Biochemist: A leucine at the end of a target helix stands out in this site, lying among tyrosines beside an acidic patch. The target is a C_GCAxxG_C_C family protein from Bacillota, and the binder is a nanobody.

Target: MGLSQKKEPEEEDMLRDNVKKYYLEQDYNCAETILRCIDEEYGIGLTEDDFKLVSAFGGGMGCGSSCGALCGAMAALGRLTVNTRAHATDGFKDTCADLVEAFRNKLGNTDCSELVKVYKKDDVRCLETVCLAADVFEEFYKKNVTK

Starting binder: DVQLVESGGGLVQAGGSLRLSCAASGFTISTVRMYWGRQAPGKGREWVSGIKPRSGKTAYASSVKGRFTISRDNAKNTLYLQMNNLKPEDTALYYCVKKVYRPIPNTAKVEEVYYWGQGTQVTVSS

Computed backbone of the complex, before any changes:
Amino acid sequence: MGLSQKKEPEEEDMLRDNVKKYYLEQDYNCAETILRCIDEEYGIGLTEDDFKLVSAFGGGMGCGSSCGALCGAMAALGRLTVNTRAHATDGFKDTCADLVEAFRNKLGNTDCSELVKVYKKDDVRCLETVCLAADVFEEFYKKNVTK
Amino acid sequence: DVQLVESGGGLVQAGGSLRLSCAASGFTISTVRMYWGRQAPGKGREWVSGIKPRSGKTAYASSVKGRFTISRDNAKNTLYLQMNNLKPEDTALYYCVKKVYRPIPNTAKVEEVYYWGQGTQVTVSS
């Protein structure tokens, strides 16, 4: 289609631009925050009940395990790309692994317990981790997920 | 079925105002990205304004910023474009546009899909 503009009219917003709003101002955890940012940016139609599915991933599932922001991003990937079920989605396992690897390459680790040692600050908690996770998802999505 | 029906176009003198409406059906307008686009005679289509799902954050092409206002009424499932200080170069067929991200069956990919309405004509006389 011969549109004269390169892309839709939007502020040059990055996915990370809404992280502070959800994470600090509205007090969502890292998983809830990343999923809300992605829903607002792409319009994937999540209900308030849908967001609750990722609430338990915060704080590395409460025990310093896998990063909640990574798990929230993984939930968004599934919601965006799976038509019926995972096993009917060719290359889905590899795509998931690739997103996790992109996260690891950017942040250095996937474990909440290790990431807090590097990124956590007393006043803003894990804000930087969530912002970097948003950057990773945005770049990964544009390069590897959109047709 | 998704339908987008634009109305409110017409002939107006330069400096005047019009409000365009887009009645949406088959989906909830507040959960997807919505846009206004336009096509001037003999030219390609161009984007005019957009509104984000949920928050309703808006954006505008530089040529209309400060003069046009996009908004929506979620209860009526209707998108609006308030056009002020109209200029002859605003003359165009104006379209309501819905953007969605659709998973591509049997792949780990998505595609961007745009649904366009039929358009409503705006003509600005000098």

How do they meet?

Structural biologist: The binder's CDR3 covers that leucine, Leu80, and the target's C-terminal tail, while basic residues in CDR1 and CDR2 face the acidic patch. All structures here are models, and all outcomes are predicted from them rather than measured. Numbering is sequential along each chain. Changes are in the binder, and contact partners are the target's.

Biochemist: What does Tyr101Phe do in CDR3?

Structural biologist: It is predicted to be neutral. Phenylalanine keeps tyrosine's contacts with Tyr42 and Leu80 but loses Tyr141, so the hydroxyl seems dispensable. The starting design remains the template.

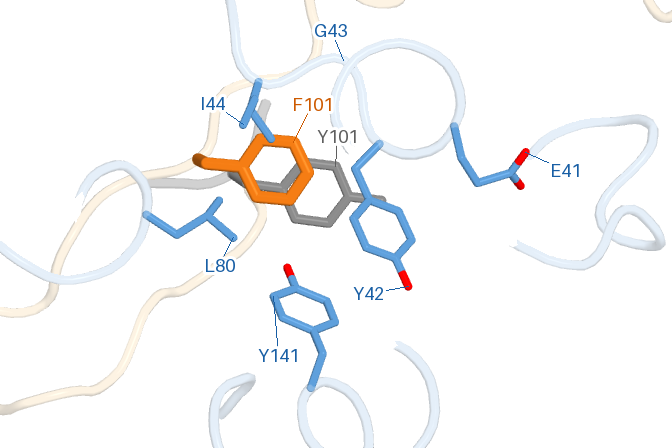
Tyr101Phe near target Tyr42, Leu80 and Tyr141, with the old side chain gray, the new one orange and target residues blue. Dashes in these pictures mark polar contacts in a single prediction; the description keeps to bonds found in a majority of the models.

Biochemist: And Val110Pro, further along that loop?

Structural biologist: Predicted binding is weaker, so the template stays. Valine's backbone hydrogen bonds to Val145 and Lys147 give way to one with Thr146, and contact with Thr81 goes. Proline lacks an amide hydrogen, which may disturb pairing with the tail.

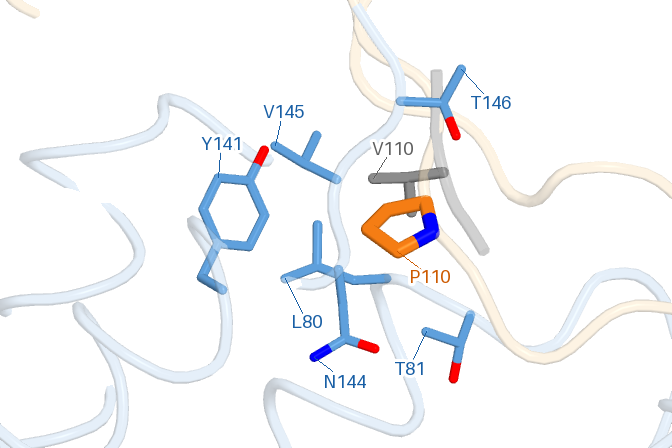
Val110Pro with target Leu80, Thr81, Tyr141, Val145 and Thr146.

Biochemist: What about Ser55Asp/Tyr101Phe?

Structural biologist: The pair is predicted to be neutral and is not kept. In CDR2, aspartate trades serine's hydrogen bond to Glu40 for a salt bridge with Lys21, but nearby Glu40 may repel it and cancel the benefit. Phe101 retains all the tyrosine's partners here.

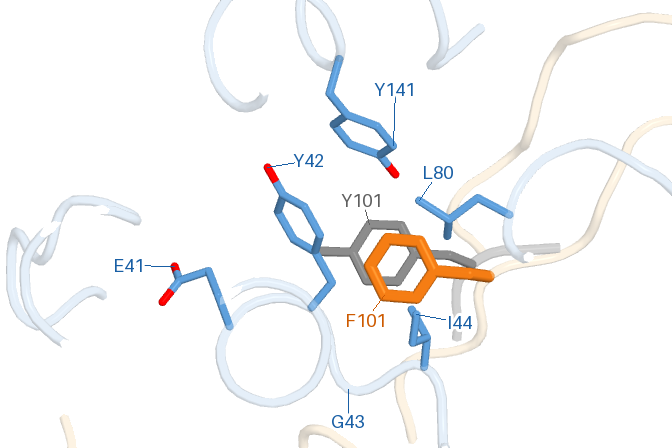
Tyr101Phe beside target Tyr42, Leu80 and Tyr141.

Biochemist: How does Arg33Lys/Tyr101Val fare?

Structural biologist: It brings a predicted gain and becomes the template. In CDR1, lysine loses arginine's salt bridge to Glu41, keeps the one to Glu10 and the hydrogen bond to Glu41's backbone, and rests against Tyr42. Val101 swaps Tyr42 for Ile44 while holding Leu80 and Tyr141. A compact side chain may suit that hydrophobic patch, but neither change can be credited alone.

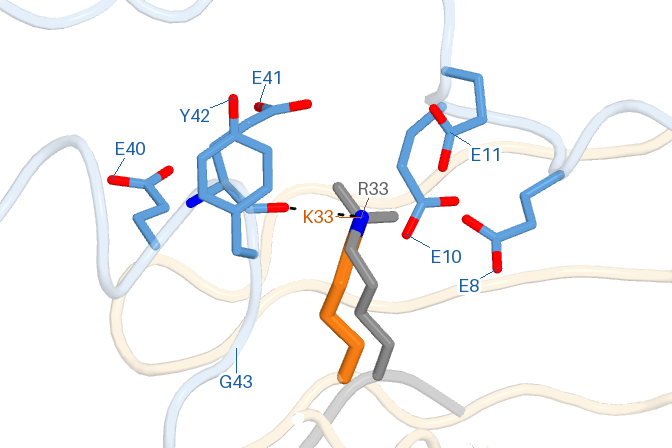
Arg33Lys with target Glu10, Glu41 and Tyr42.

Biochemist: And Thr31Ile, also in CDR1?

Structural biologist: That is predicted to be beneficial and is carried forward. Isoleucine lies against Gly45 as threonine did, though without its backbone hydrogen bond, and the binder's framework Trp47 gains a hydrogen bond to Lys6's backbone. These contacts don't clearly explain the gain.

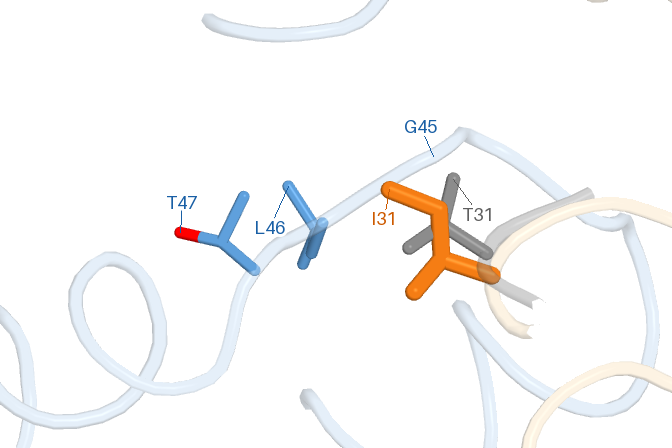
Thr31Ile beside target Gly45, Leu46 and Thr47.

Biochemist: What happens with Tyr35Lys/Tyr114His?

Structural biologist: A predicted loss, leaving the template as it is. Both tyrosines, in CDR1 and CDR3 respectively, hydrogen-bond to Glu8 and lie against it, and Tyr35 also meets Pro9 and Glu10. Lysine offers only a salt bridge to Glu10, and histidine just grazes the N-terminus. Losing the hold on Glu8 and Pro9 is a plausible cause.

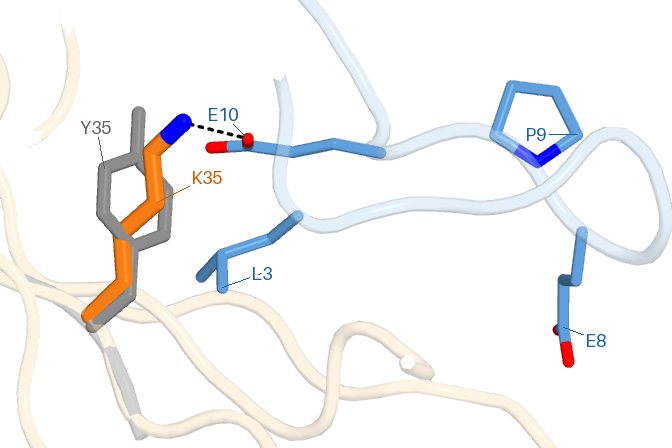
Tyr35Lys with target Glu8, Pro9 and Glu10.

Biochemist: What of Pro103Phe in CDR3?

Structural biologist: Predicted binding is far weaker, and proline stays. It nestles against Leu80, Thr81, Val82 and Asn83, whereas phenylalanine reaches only Thr81 and Asn83. The binder's Val101 also loses Ile44, suggesting that the loop sits less snugly.

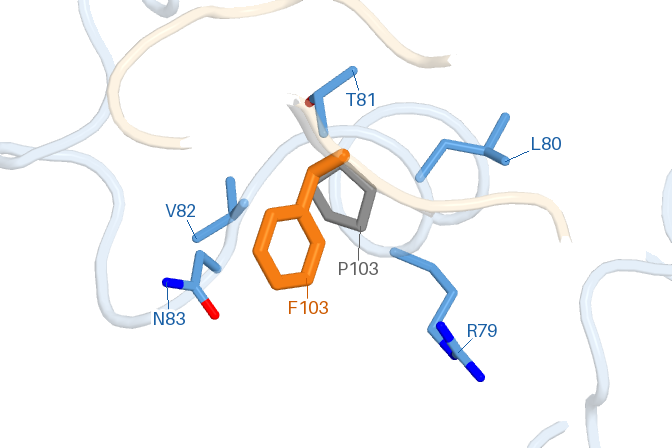
Pro103Phe beside target Leu80, Thr81, Val82 and Asn83.

Biochemist: And its neighbor, Ile104Glu?

Structural biologist: The prediction is neutral, so the template holds. Glutamate hydrogen-bonds to Thr146, which isoleucine only brushes, but the binder's Glu112 loses contacts with Thr146 and Lys147. These shifts may offset each other.

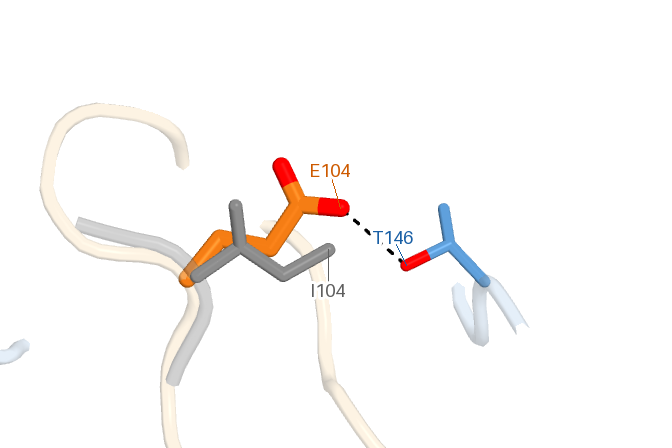
Ile104Glu next to target Thr146.

Biochemist: How about Ala108Gly/Val110Ile, both in CDR3?

Structural biologist: Predicted binding is stronger, making this the template. Glycine gives up alanine's contacts with Phe92 and Thr95 and its backbone hydrogen bond to Asp90. Isoleucine keeps Leu80, Val145 and the backbone pairing with Asn144 and Thr146, and adds packing against Thr81, Tyr141 and Asn144. Fuller hydrophobic packing could explain the gain, though the changes come together.

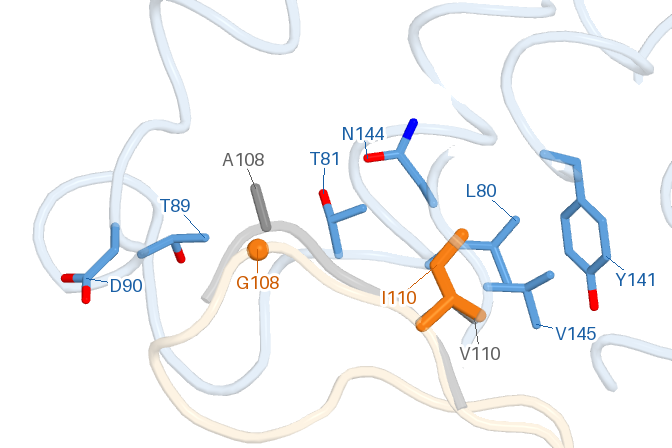
Ala108Gly/Val110Ile with target Leu80, Thr81, Asp90, Tyr141, Asn144 and Val145.

Biochemist: What does Ile51Arg/Arg54Tyr do in CDR2?

Structural biologist: It is predicted to be deleterious and is dropped. Position 51 has no lasting target contact either way. Tyr54 keeps arginine's contact with Phe51 and hydrogen bond to Leu46's backbone, but loses the Glu48 salt bridge. That may matter, or Arg51 may disturb the binder itself.

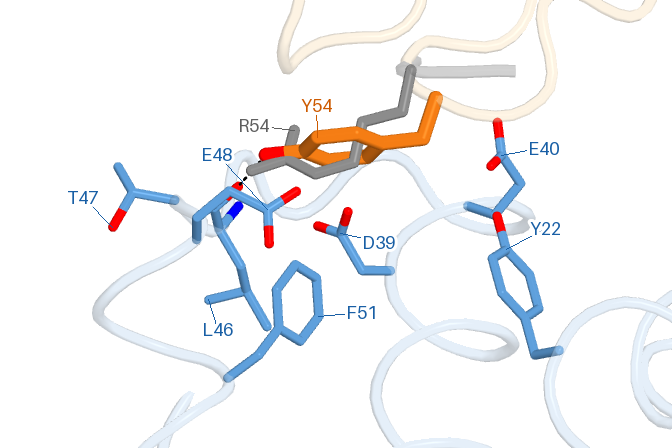
Arg54Tyr near target Leu46, Glu48 and Phe51.

Biochemist: And Gly108Val?

Structural biologist: Predicted binding is about the same, so glycine remains. Valine reaches Gly91, Phe92 and Thr95, where glycine only skims the surface, but the binder's Ile110 loses Val145. Extra packing here seems to add little overall.

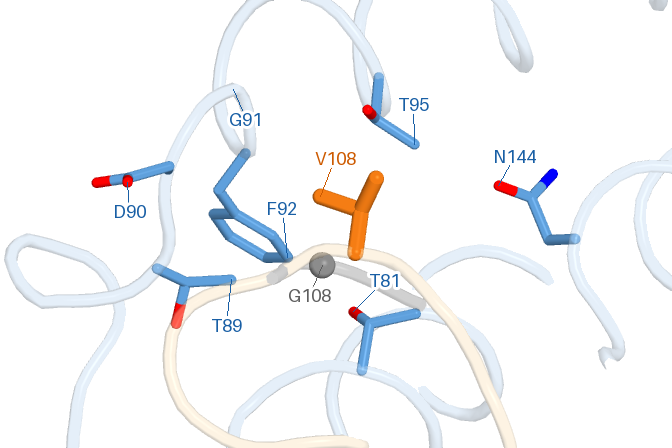
Gly108Val with target Gly91, Phe92 and Thr95.

Biochemist: Does Asn106Gly matter in CDR3?

Structural biologist: It is predicted to be neutral and is not adopted. Both residues hydrogen-bond to Asp90 backbone to backbone, which needs no side chain.

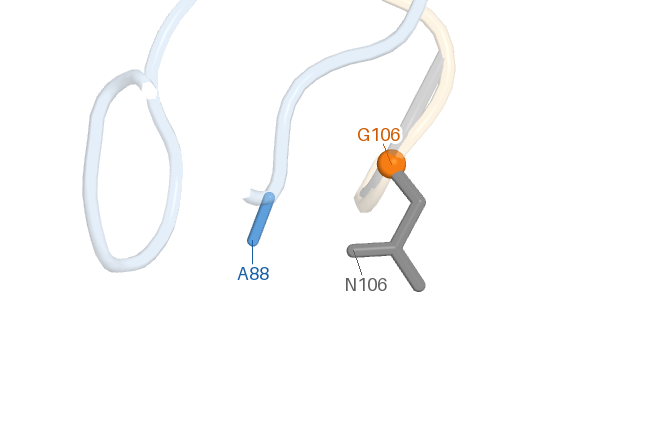
Asn106Gly near target Ala88.

Biochemist: What about Ala59Asn/Thr107Asn?

Structural biologist: Neither gain nor loss is predicted, and the template stands. In CDR2, Asn59 exchanges alanine's contacts with Pro9 and Glu10 for a hydrogen bond to Glu11, apparently an even trade. Position 107, in CDR3, hardly reaches Asp90 either way.

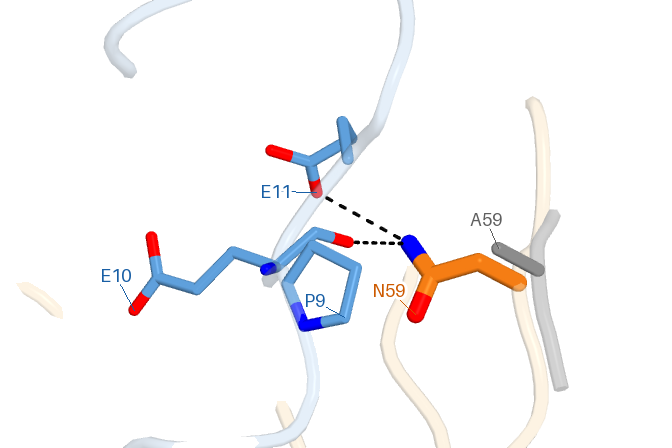
Ala59Asn beside target Pro9, Glu10 and Glu11.

Biochemist: How does Pro103Leu fare?

Structural biologist: It gives a large predicted loss and is discarded. Leucine retains only Thr81 of proline's partners, and the binder's Val101, Pro105 and Asn106 lose Ile44, Asn83 and Asp90 respectively. As with phenylalanine, hydrophobic bulk apparently cannot replace a small ring that shapes the loop.

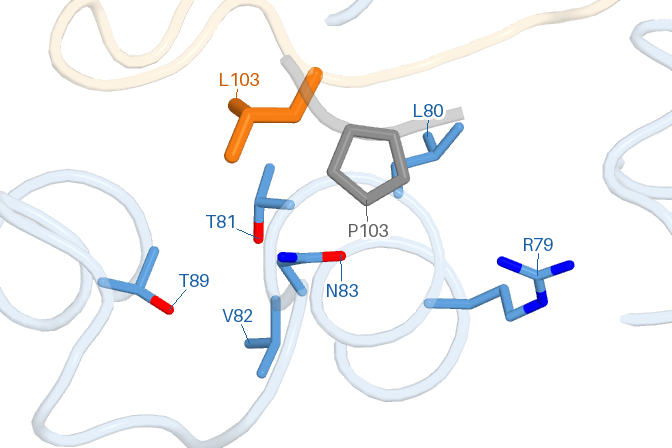
Pro103Leu with target Leu80, Thr81, Val82 and Asn83.

Biochemist: And Tyr35Glu/Arg54Tyr?

Structural biologist: Predicted binding is weaker, so neither is kept. Glu35 abandons Glu8 and Pro9, perhaps repelled by that acidic stretch. Tyr54 touches Glu48 but cannot form arginine's salt bridge. Either could be responsible.

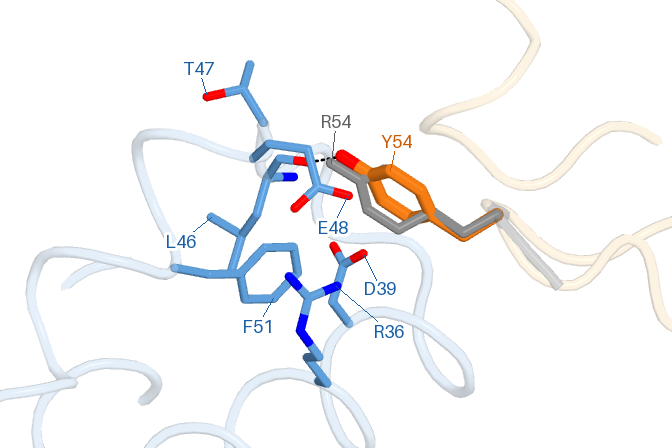
Arg54Tyr beside target Leu46, Glu48 and Phe51.

Biochemist: Which design comes out best overall?

Structural biologist: The one carrying Thr31Ile/Arg33Lys/Tyr101Val/Ala108Gly/Val110Ile. Its predicted binding is far stronger than the starting design's, and its interface is modeled with confidence.

Final binder: DVQLVESGGGLVQAGGSLRLSCAASGFTISIVKMYWGRQAPGKGREWVSGIKPRSGKTAYASSVKGRFTISRDNAKNTLYLQMNNLKPEDTALYYCVKKVVRPIPNTGKIEEVYYWGQGTQVTVSS

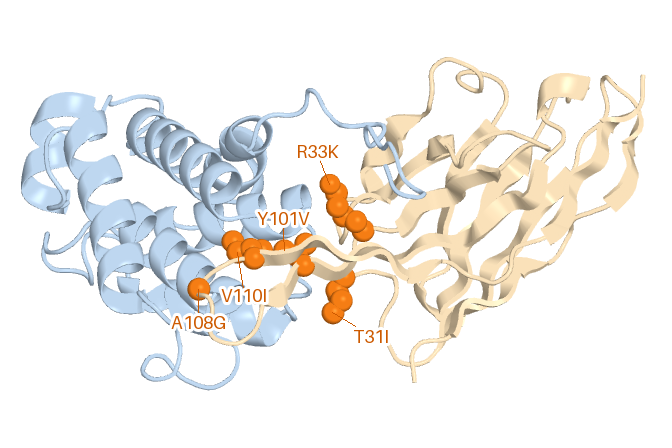
The whole final complex, with the target pale blue, the binder pale orange and side chains that differ from the start as orange spheres.

Biochemist: So what does this target want from a binder?

Structural biologist: The predictions favor compact hydrophobic side chains around the target's Leu80: Pro103 most clearly, with Val101 and Ile110, whose backbone also pairs with the tail. They favor isoleucine at 31 too. Facing the acidic surface, the best design has Lys33, Lys52, Arg54, Lys57 and Lys99, with Tyr35 and Tyr114 against the target's Glu8. Binder positions 104, 106, 107 and 108 look tolerant.

The predictions argue against bulky replacements at 103 and proline at 110. Charged residues at 35 and tyrosine at 54 also look unfavorable, though they appear only alongside other changes.